Editing a minibinder against a YabP/YqfC family sporulation protein

The target was a YabP/YqfC family sporulation protein from Bacillota, possibly a single domain of it: MPRDVALGESIITLTGKREMMVENYKGIVEYDENKLKIKTKHGFVELEGNKFLITYLTDDEIKVTGHIQHIKLENLI

The starting minibinder had this sequence: MEEFFAESRAELAPLFSRMSPSYRRIFRSFMRRNEEHAPSWSPEEREQFKRSMKAFKRMIKKAVKEEEEEEENS

Backbone model:
Amino acid sequence: MPRDVALGESIITLTGKREMMVENYKGIVEYDENKLKIKTKHGFVELEGNKFLITYLTDDEIKVTGHIQHIKLENLI
Amino acid sequence: MEEFFAESRAELAPLFSRMSPSYRRIFRSFMRRNEEHAPSWSPEEREQFKRSMKAFKRMIKKAVKEEEEEEENS
């Protein structure tokens, strides 16, 4: 299986309930301690919970930590 | 630390009124959340934050600059 199939698409990595990394994000839509919404090429990723903190940000990557209670994906691919 | 936060605010202050309402909220949340956590950061966490703040500033400036370039072409 080609491991590079995700080039050009967003890659979302969850580590337990406490951390999410998003690669190839397009922007931040909403951010506070209880909610994070991130725009991707094909949709949105939304987290609900508490204690959210963006701990790492580059031009292409966002890492957020906190207590994740709900994840909503509008990208069906 | 506090000097870095003050410099970052000063750099973005001229752009604040040009940010979208959503970005103004995100900016305030980003600053507040990190200011609240900064006293507990390790040296490594402080360096990570400085890099993240630089990227955040770049994102804001790029969005504002792109809007201004569109106006110049009209």
């Amino acid at each position: 299986m080609p491991r590079d199939v995700a080039l050009g698409e967003s890659i979302i990595t969850l580590t337990g309930k406490r951390e999410m990394m998003v690669e190839n994000y397009k922007g931040i839509v909403e951010y506070d301690e209880n909610k994070l919404k991130i725009k991707t090429k094909h949709g949105f990723v939304e987290l609900e919970g508490n204690k959210f903190l963006i701990t790492y940000l580059t031009d292409d990557e966002i890492k957020v930590t906190g207590h994740i209670q709900h994840i909503k994906l509008e990208n069906l691919i | 630390m506090e000097e870095f936060f003050a410099e970052s605010r000063a750099e973005l202050a001229p752009l604040f009124s040009r940010m979208s309402p959503s970005y103004r909220r995100i900016f305030r949340s980003f600053m507040r959340r990190n200011e609240e956590h900064a006293p507990s950061w390790s040296p490594e966490e402080r360096e990570q934050f400085k890099r993240s703040m630089k990227a955040f500033k770049r994102m804001i400036k790029k969005a504002v600059k792109e809007e201004e370039e569109e106006e110049e072409n009209s």

Every structure and every effect on binding described here was computed, and none was measured in an experiment.

The first mutant, Q48F/R58H, changed two residues in helix 3 of the binder. Gln48 had only grazed target Thr55, while Arg58 formed a salt bridge with Asp59 in a target loop. The mutant was far inferior by the score to its parent, the starting design. Phe48 found no lasting contact, and His58 reached Asp59 with just a hydrogen bond. Histidine is shorter than arginine and mostly uncharged, so the lost charge pairing was a plausible cause, though Phe48 may have shared the blame.

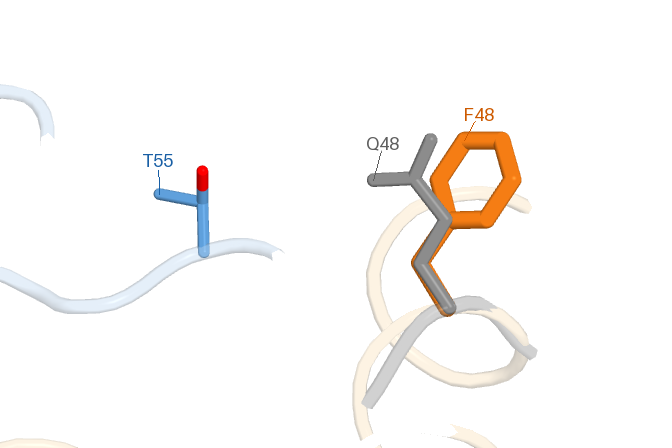
Q48F beside target Thr55, with the old side chain in gray, the new one in orange and the target in blue. Here and below, any dashes link polar atoms that lie close in one sampled model; a bond that most other predictions lack is treated as absent in the text.

In I26Y/R51H, the helix 2 residue Ile26 had rested against the target strand at Ile28, Val29 and Glu30, and Arg51 of helix 3 had brushed target Leu57. Together the edits were expected to hurt binding badly. The binder could no longer be placed reliably, so its new contacts were unknown. A bulky tyrosine ring may have fitted poorly where isoleucine had lain close to the strand.

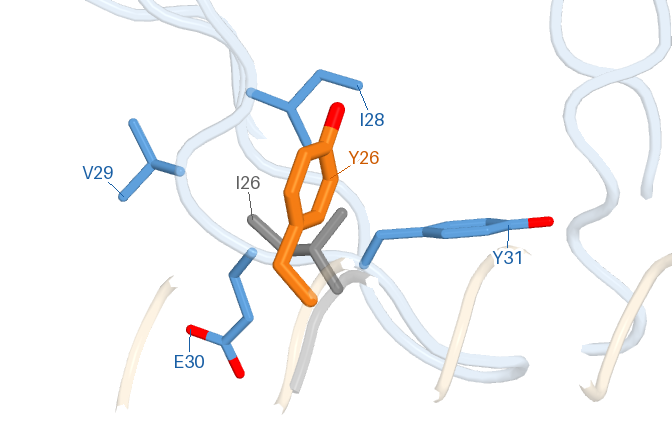
I26Y laid onto the parent's pose, with target Ile28, Val29, Glu30 and Tyr31.

I26V/F56Q shortened the same isoleucine and replaced Phe56, which leaned on target Leu57 from helix 3. By the score, this mutant fell far below the parent, and its position on the target was uncertain. Valine has one carbon fewer than isoleucine and glutamine is polar, so the pair probably took nonpolar surface away from both helices at once.

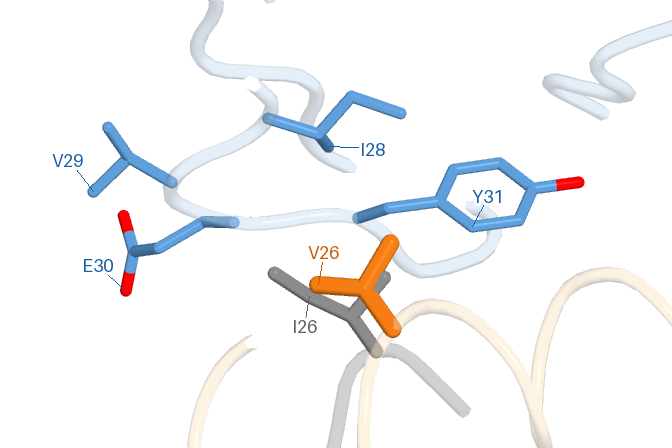
I26V with target Ile28, Val29, Glu30 and Tyr31.

R33Y/A55D also involved both helices. Binder Arg33 had lain against target Tyr31 and Glu33 and hydrogen-bonded to the backbone of Phe52, while binder Ala55 sat against target Leu57 and Thr58. A large loss of binding was predicted, and no dependable arrangement of the complex emerged. Aspartate may have been at fault, since it brought a negative charge toward a leucine and near target Asp59, but the rigid ring at position 33 could also have interfered.

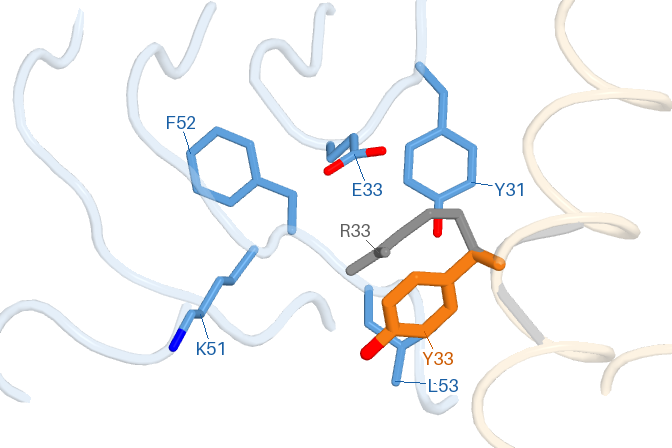
R33Y overlaid on the parent's pose, with target Tyr31, Glu33, Lys51, Phe52 and Leu53.

The single edit M59Q replaced a helix 3 methionine that touched target Ile28. The mutant was about level with the parent by the score and was not kept. Gln59 turned to Tyr25 in a target loop, lying against it and forming a hydrogen bond. The new polar contact apparently just made up for the nonpolar one given up.

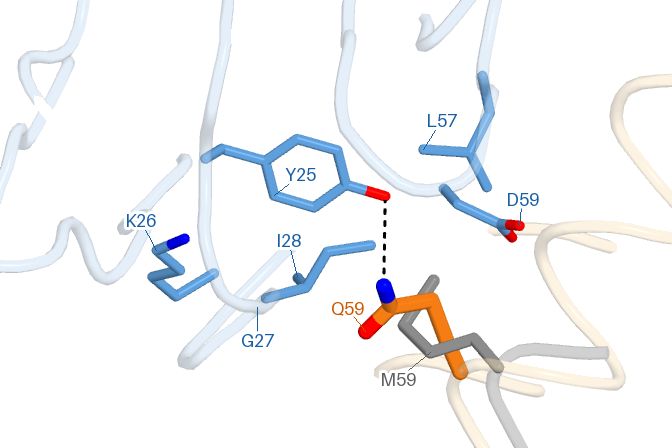
M59Q with target Tyr25, Lys26, Gly27, Ile28, Leu57 and Asp59.

I26T/S52L altered Ile26, on the target's Ile28 to Glu30 stretch, along with Ser52 of helix 3, which touched target Leu57 and hydrogen-bonded to its backbone. The result was much inferior by the score, with no trustworthy binding geometry. Threonine is smaller and more polar than isoleucine, and a leucine side chain cannot form hydrogen bonds, so each edit may have removed the chemistry its site favored.

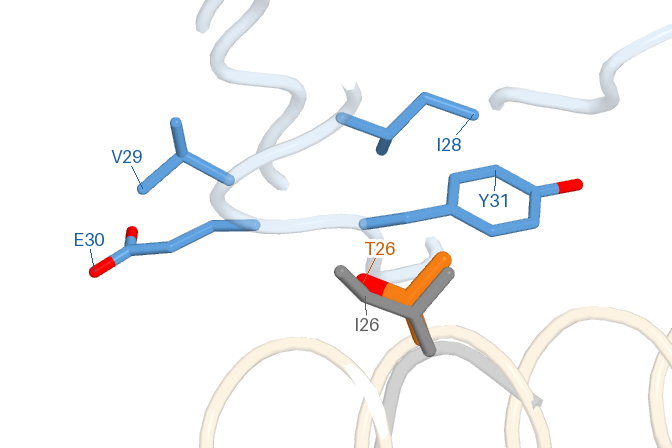
I26T with target Ile28, Val29, Glu30 and Tyr31.

A55G/F56A trimmed neighboring binder residues that both met target Leu57, with Ala55 also touching Thr58. These edits were expected to hurt severely, and the modelled binder had no well-defined seat. Losing a methyl group and an aromatic ring presumably uncovered much of Leu57, and the flexible glycine may also have loosened helix 3.

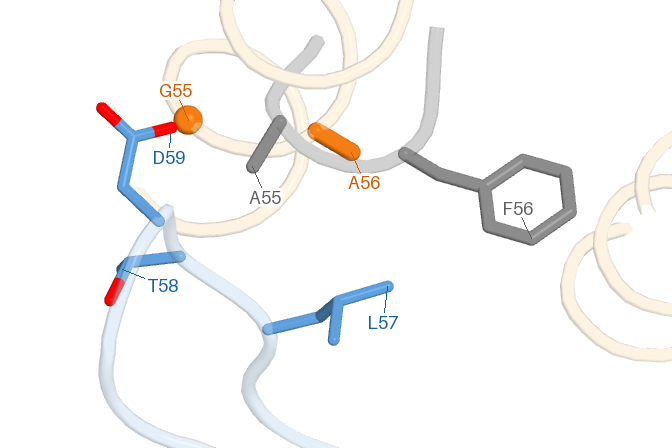
A55G/F56A with target Leu57, Thr58 and Asp59.

In helix 2, S22D/F30N changed Ser22, in marginal contact with target Val29, and Phe30, which pressed against target Tyr31 and Ile54. The mutant proved far inferior by the score and could not be positioned with confidence. A small polar amide is a poor stand-in for a ring on such a nonpolar patch, although the charge added at position 22 could have contributed.

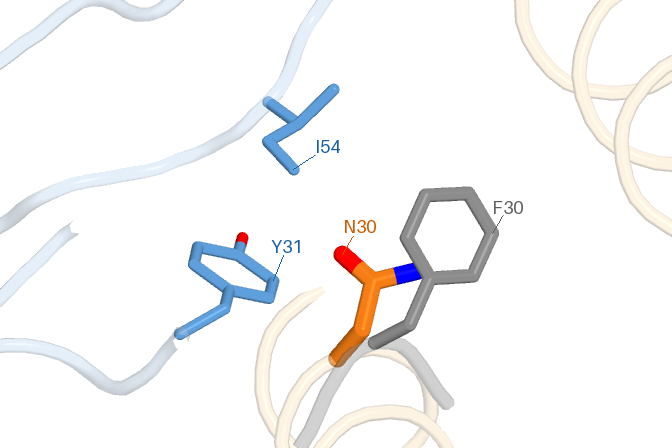
F30N superimposed on the parent's pose, with target Tyr31 and Ile54.

S52N changed only the binder serine that touched target Leu57 and bonded to its backbone. This mutant was far superior by the score and became the parent. Asn52 hydrogen-bonded to the backbone of both Thr55 and Leu57 on the target and lay against Tyr56 and Leu57. Elsewhere, binder Ser29 gained a contact with target Asp32. An asparagine amide can donate and accept hydrogen bonds at the same time, which probably let it pair with the exposed edge of this strand much as another strand would.

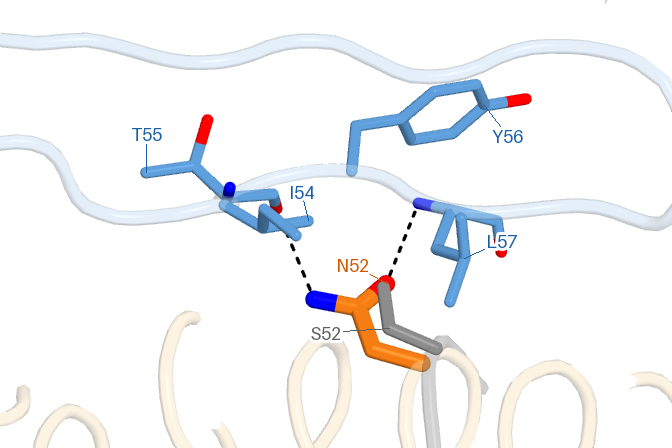
S52N with target Ile54, Thr55, Tyr56 and Leu57.

F30N/F56P was made in the new parent, where binder Phe30 rested on target Tyr31 and binder Phe56 on target Leu57. It was expected to hurt binding greatly, and even with Asn52 present the binder's placement was unresolved. Both aromatic contacts had been removed, and proline, which lacks a backbone amide hydrogen, was likely to distort helix 3.

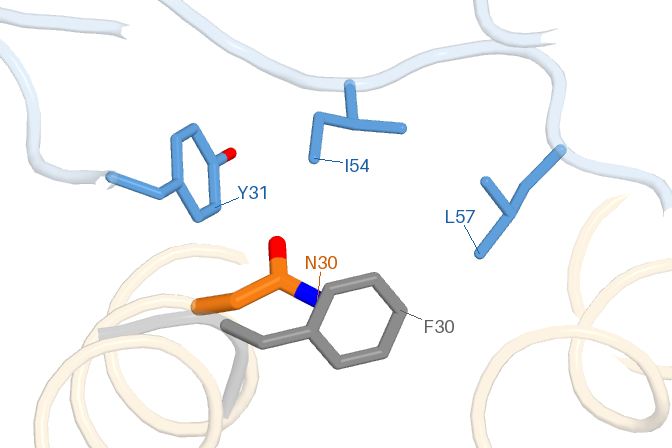
F30N laid onto the parent's pose, with target Tyr31, Ile54 and Leu57.

S29N/R33L changed residues one turn apart in helix 2. Ser29 had hydrogen-bonded to the backbone of target Tyr31 and touched Tyr31 and Asp32. Arg33 had contacted target Tyr31, formed a salt bridge with Glu33 and bonded to the backbone of Phe52. The pair was superior by the score, and both edits were carried forward with S52N. Asn29 kept the backbone bond and the Asp32 contact, while Leu33 lay across target Tyr31, Asp32 and Glu33 without arginine's polar links. Leucine favors helices and may have covered the tyrosine better, and exposed salt bridges often contribute little. Neither edit was tried alone, so the credit could not be divided.

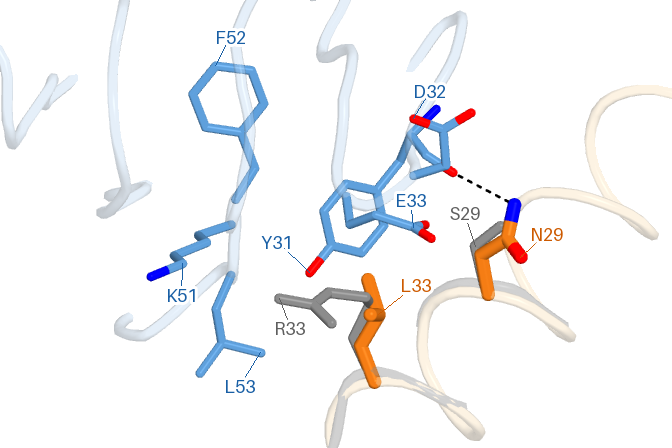
S29N/R33L with target Tyr31, Asp32, Glu33, Lys51, Phe52 and Leu53.

N34H/M59H replaced Asn34 of helix 2, which skimmed target Leu53 and Ile54, and Met59, which touched target Ile28. The score placed this mutant below the parent. His34 met target Tyr31 and Leu53 and bonded to the backbone of Ile54, and binder Phe30 regained Ile54. His59 bonded to target Tyr25 and the backbone of Thr58 and touched Tyr25, Leu57 and Asp59. The richer contacts did not explain the decline, though burying polar rings may have cost more than their hydrogen bonds returned.

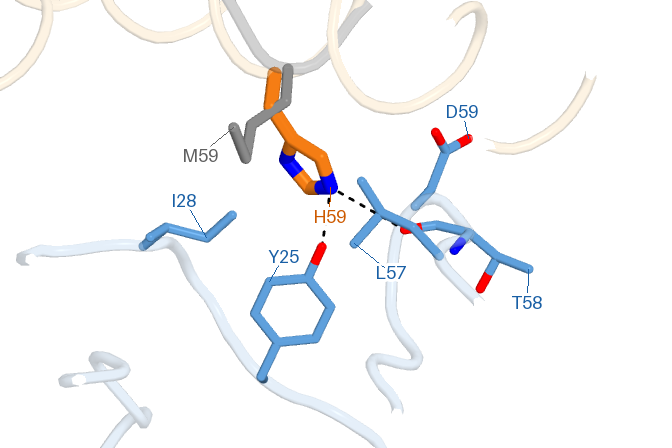
M59H with target Tyr25, Ile28, Leu57, Thr58 and Asp59.

I26R was a lone edit of the isoleucine that now spanned target Ile28 through Tyr31. It was expected to hurt substantially. Arg26 still touched target Ile28, Val29 and Glu30 and added backbone hydrogen bonds to Ile28 and Val29, but no longer met Tyr31. Binder Met59 picked up target Tyr25 and Leu57. The site seemed to prefer a compact nonpolar group of isoleucine's size, a reading consistent with the paired edits to tyrosine, valine and threonine.

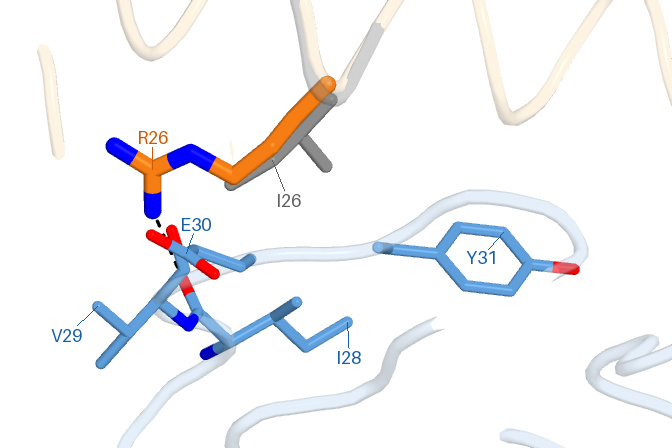
I26R with target Ile28, Val29, Glu30 and Tyr31.

M59H was then tried by itself, again replacing the methionine on target Ile28. The mutant was inferior by the score. His59 made the same contacts as before with target Tyr25, Leu57, Thr58 and Asp59, so this edit was enough to cause a decline without N34H. Glutamine had also left Ile28, at no evident cost in an earlier parent, which suggested that the trouble lay in accommodating a rigid ring rather than in polarity alone.

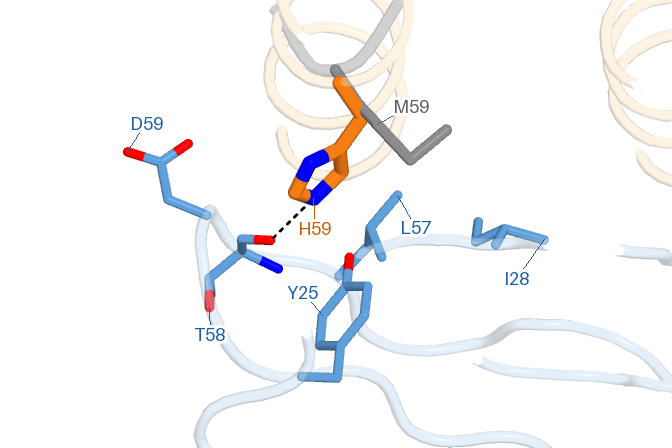
M59H as a single edit, with target Tyr25, Ile28, Leu57, Thr58 and Asp59.

F30Y/F56G added a hydroxyl to the binder ring on target Tyr31 and removed the ring on target Leu57. The combination was expected to hurt. Tyr30 touched target Tyr31 and Ile54, whereas Gly56 scarcely reached Leu57. Binder Asn29 gained contact with target Tyr31, and binder Met59 with Leu57. Losing Phe56 was the likelier cause, perhaps cushioned by the methionine, but the complex remained well defined without it.

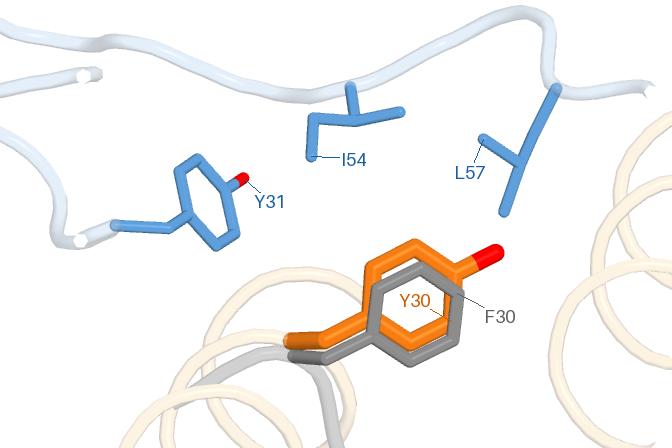
F30Y with target Tyr31, Ile54 and Leu57.

E71A replaced a glutamate near the end of helix 3 that made no persistent contact with the target. The mutant was essentially tied with the parent by the score and was not adopted. Ala71 likewise touched nothing on the target, as would be expected of a position away from the interface.

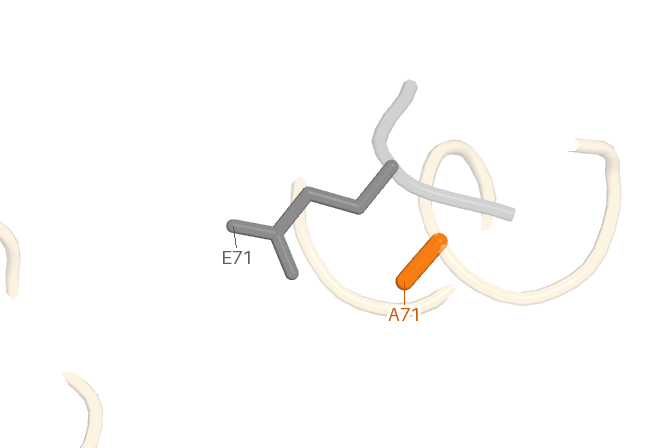
E71A, with no target residue near enough to be drawn.

R51M/N52Y changed Arg51, which grazed target Leu57, and Asn52, which bonded to the backbone of target Thr55 and Leu57. It was far inferior by the score. Met51 had no stable partner. Tyr52 lay along target Thr55, Tyr56 and Leu57 and bonded to the Thr55 backbone, but the bond to Leu57 was gone. Binder Gln48 lost its contact with target Tyr56, while binder Phe30 gained Ile54. The large ring probably could not reproduce the amide's close pairing with the strand, though R51M was not tested separately.

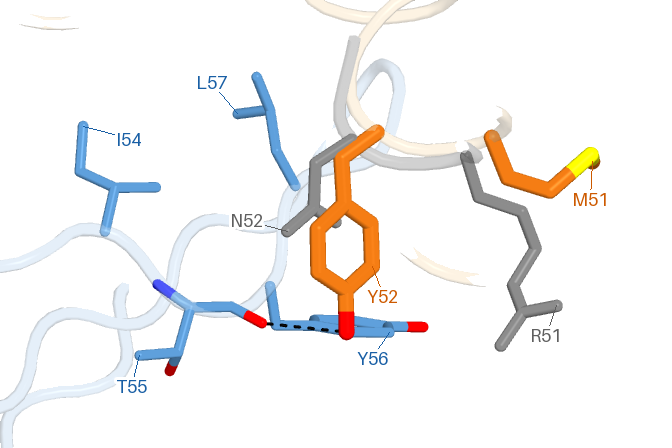
R51M/N52Y with target Ile54, Thr55, Tyr56 and Leu57.

Y23K/Q48L replaced Tyr23 of helix 2, which hydrogen-bonded to the backbone of target Ile28, and Gln48, which lay against target Tyr56. These edits were expected to hurt binding. Lys23 made only a glancing contact with Ile28, while Leu48 stayed on Tyr56 and binder Phe30 again reached target Ile54. The missing backbone hydrogen bond was the most apparent explanation, although Q48L may have played a part.

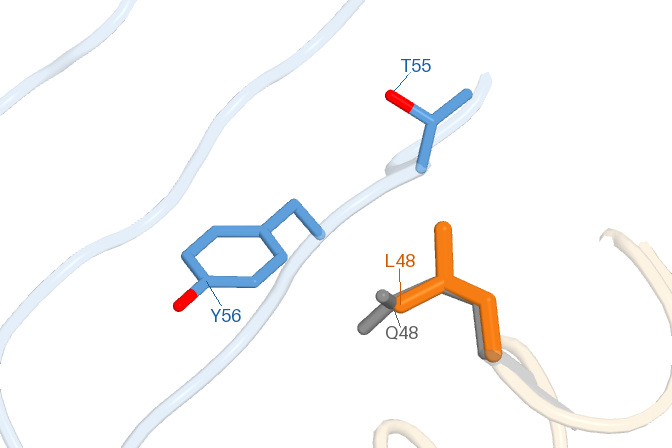
Q48L with target Thr55 and Tyr56.

The best design overall carried S29N/R33L/S52N and was far superior to the starting design by the score. Its interface was predicted with confidence, and its sequence was: MEEFFAESRAELAPLFSRMSPSYRRIFRNFMRLNEEHAPSWSPEEREQFKRNMKAFKRMIKKAVKEEEEEEENS

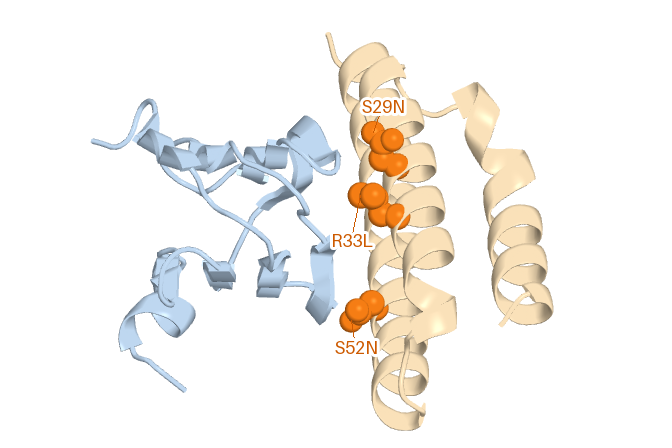
The final complex, with the target in pale blue, the binder in pale orange and the side chains changed from the start as orange spheres.

The predictions favored a binder that hydrogen-bonded to the backbone of two target strands and covered the nonpolar side chains beside them. Along the strand from Leu53 to Thr58, the clearest preference was for a small amide at binder position 52, bonding to Thr55 and Leu57. Around it, the small Ala55 and aromatic Phe56 covered target Leu57, Gln48 met Tyr56 and the positive Arg58 paired with Asp59. Along the strand from Gly27 to Asp32, the predictions favored isoleucine at binder position 26, an aromatic ring at 30, backbone hydrogen bonds from Tyr23 and Asn29, and Leu33 in company with Asn29. Binder Arg32 formed a salt bridge with target Glu33 and binder His37 touched target Leu53, but neither was edited.

The predictions disfavored arginine at binder position 26 and histidine at 59, where flexible methionine and glutamine fared about equally. On the weaker evidence of paired edits, they also argued against other replacements of Ile26, bulky residues at 52, a negative charge at 55, glycine or proline within helix 3, and giving up Tyr23, Phe30, Phe56 or Arg58. Added contacts were no guarantee of better predicted binding, and the size and chemistry of each side chain appeared to matter more.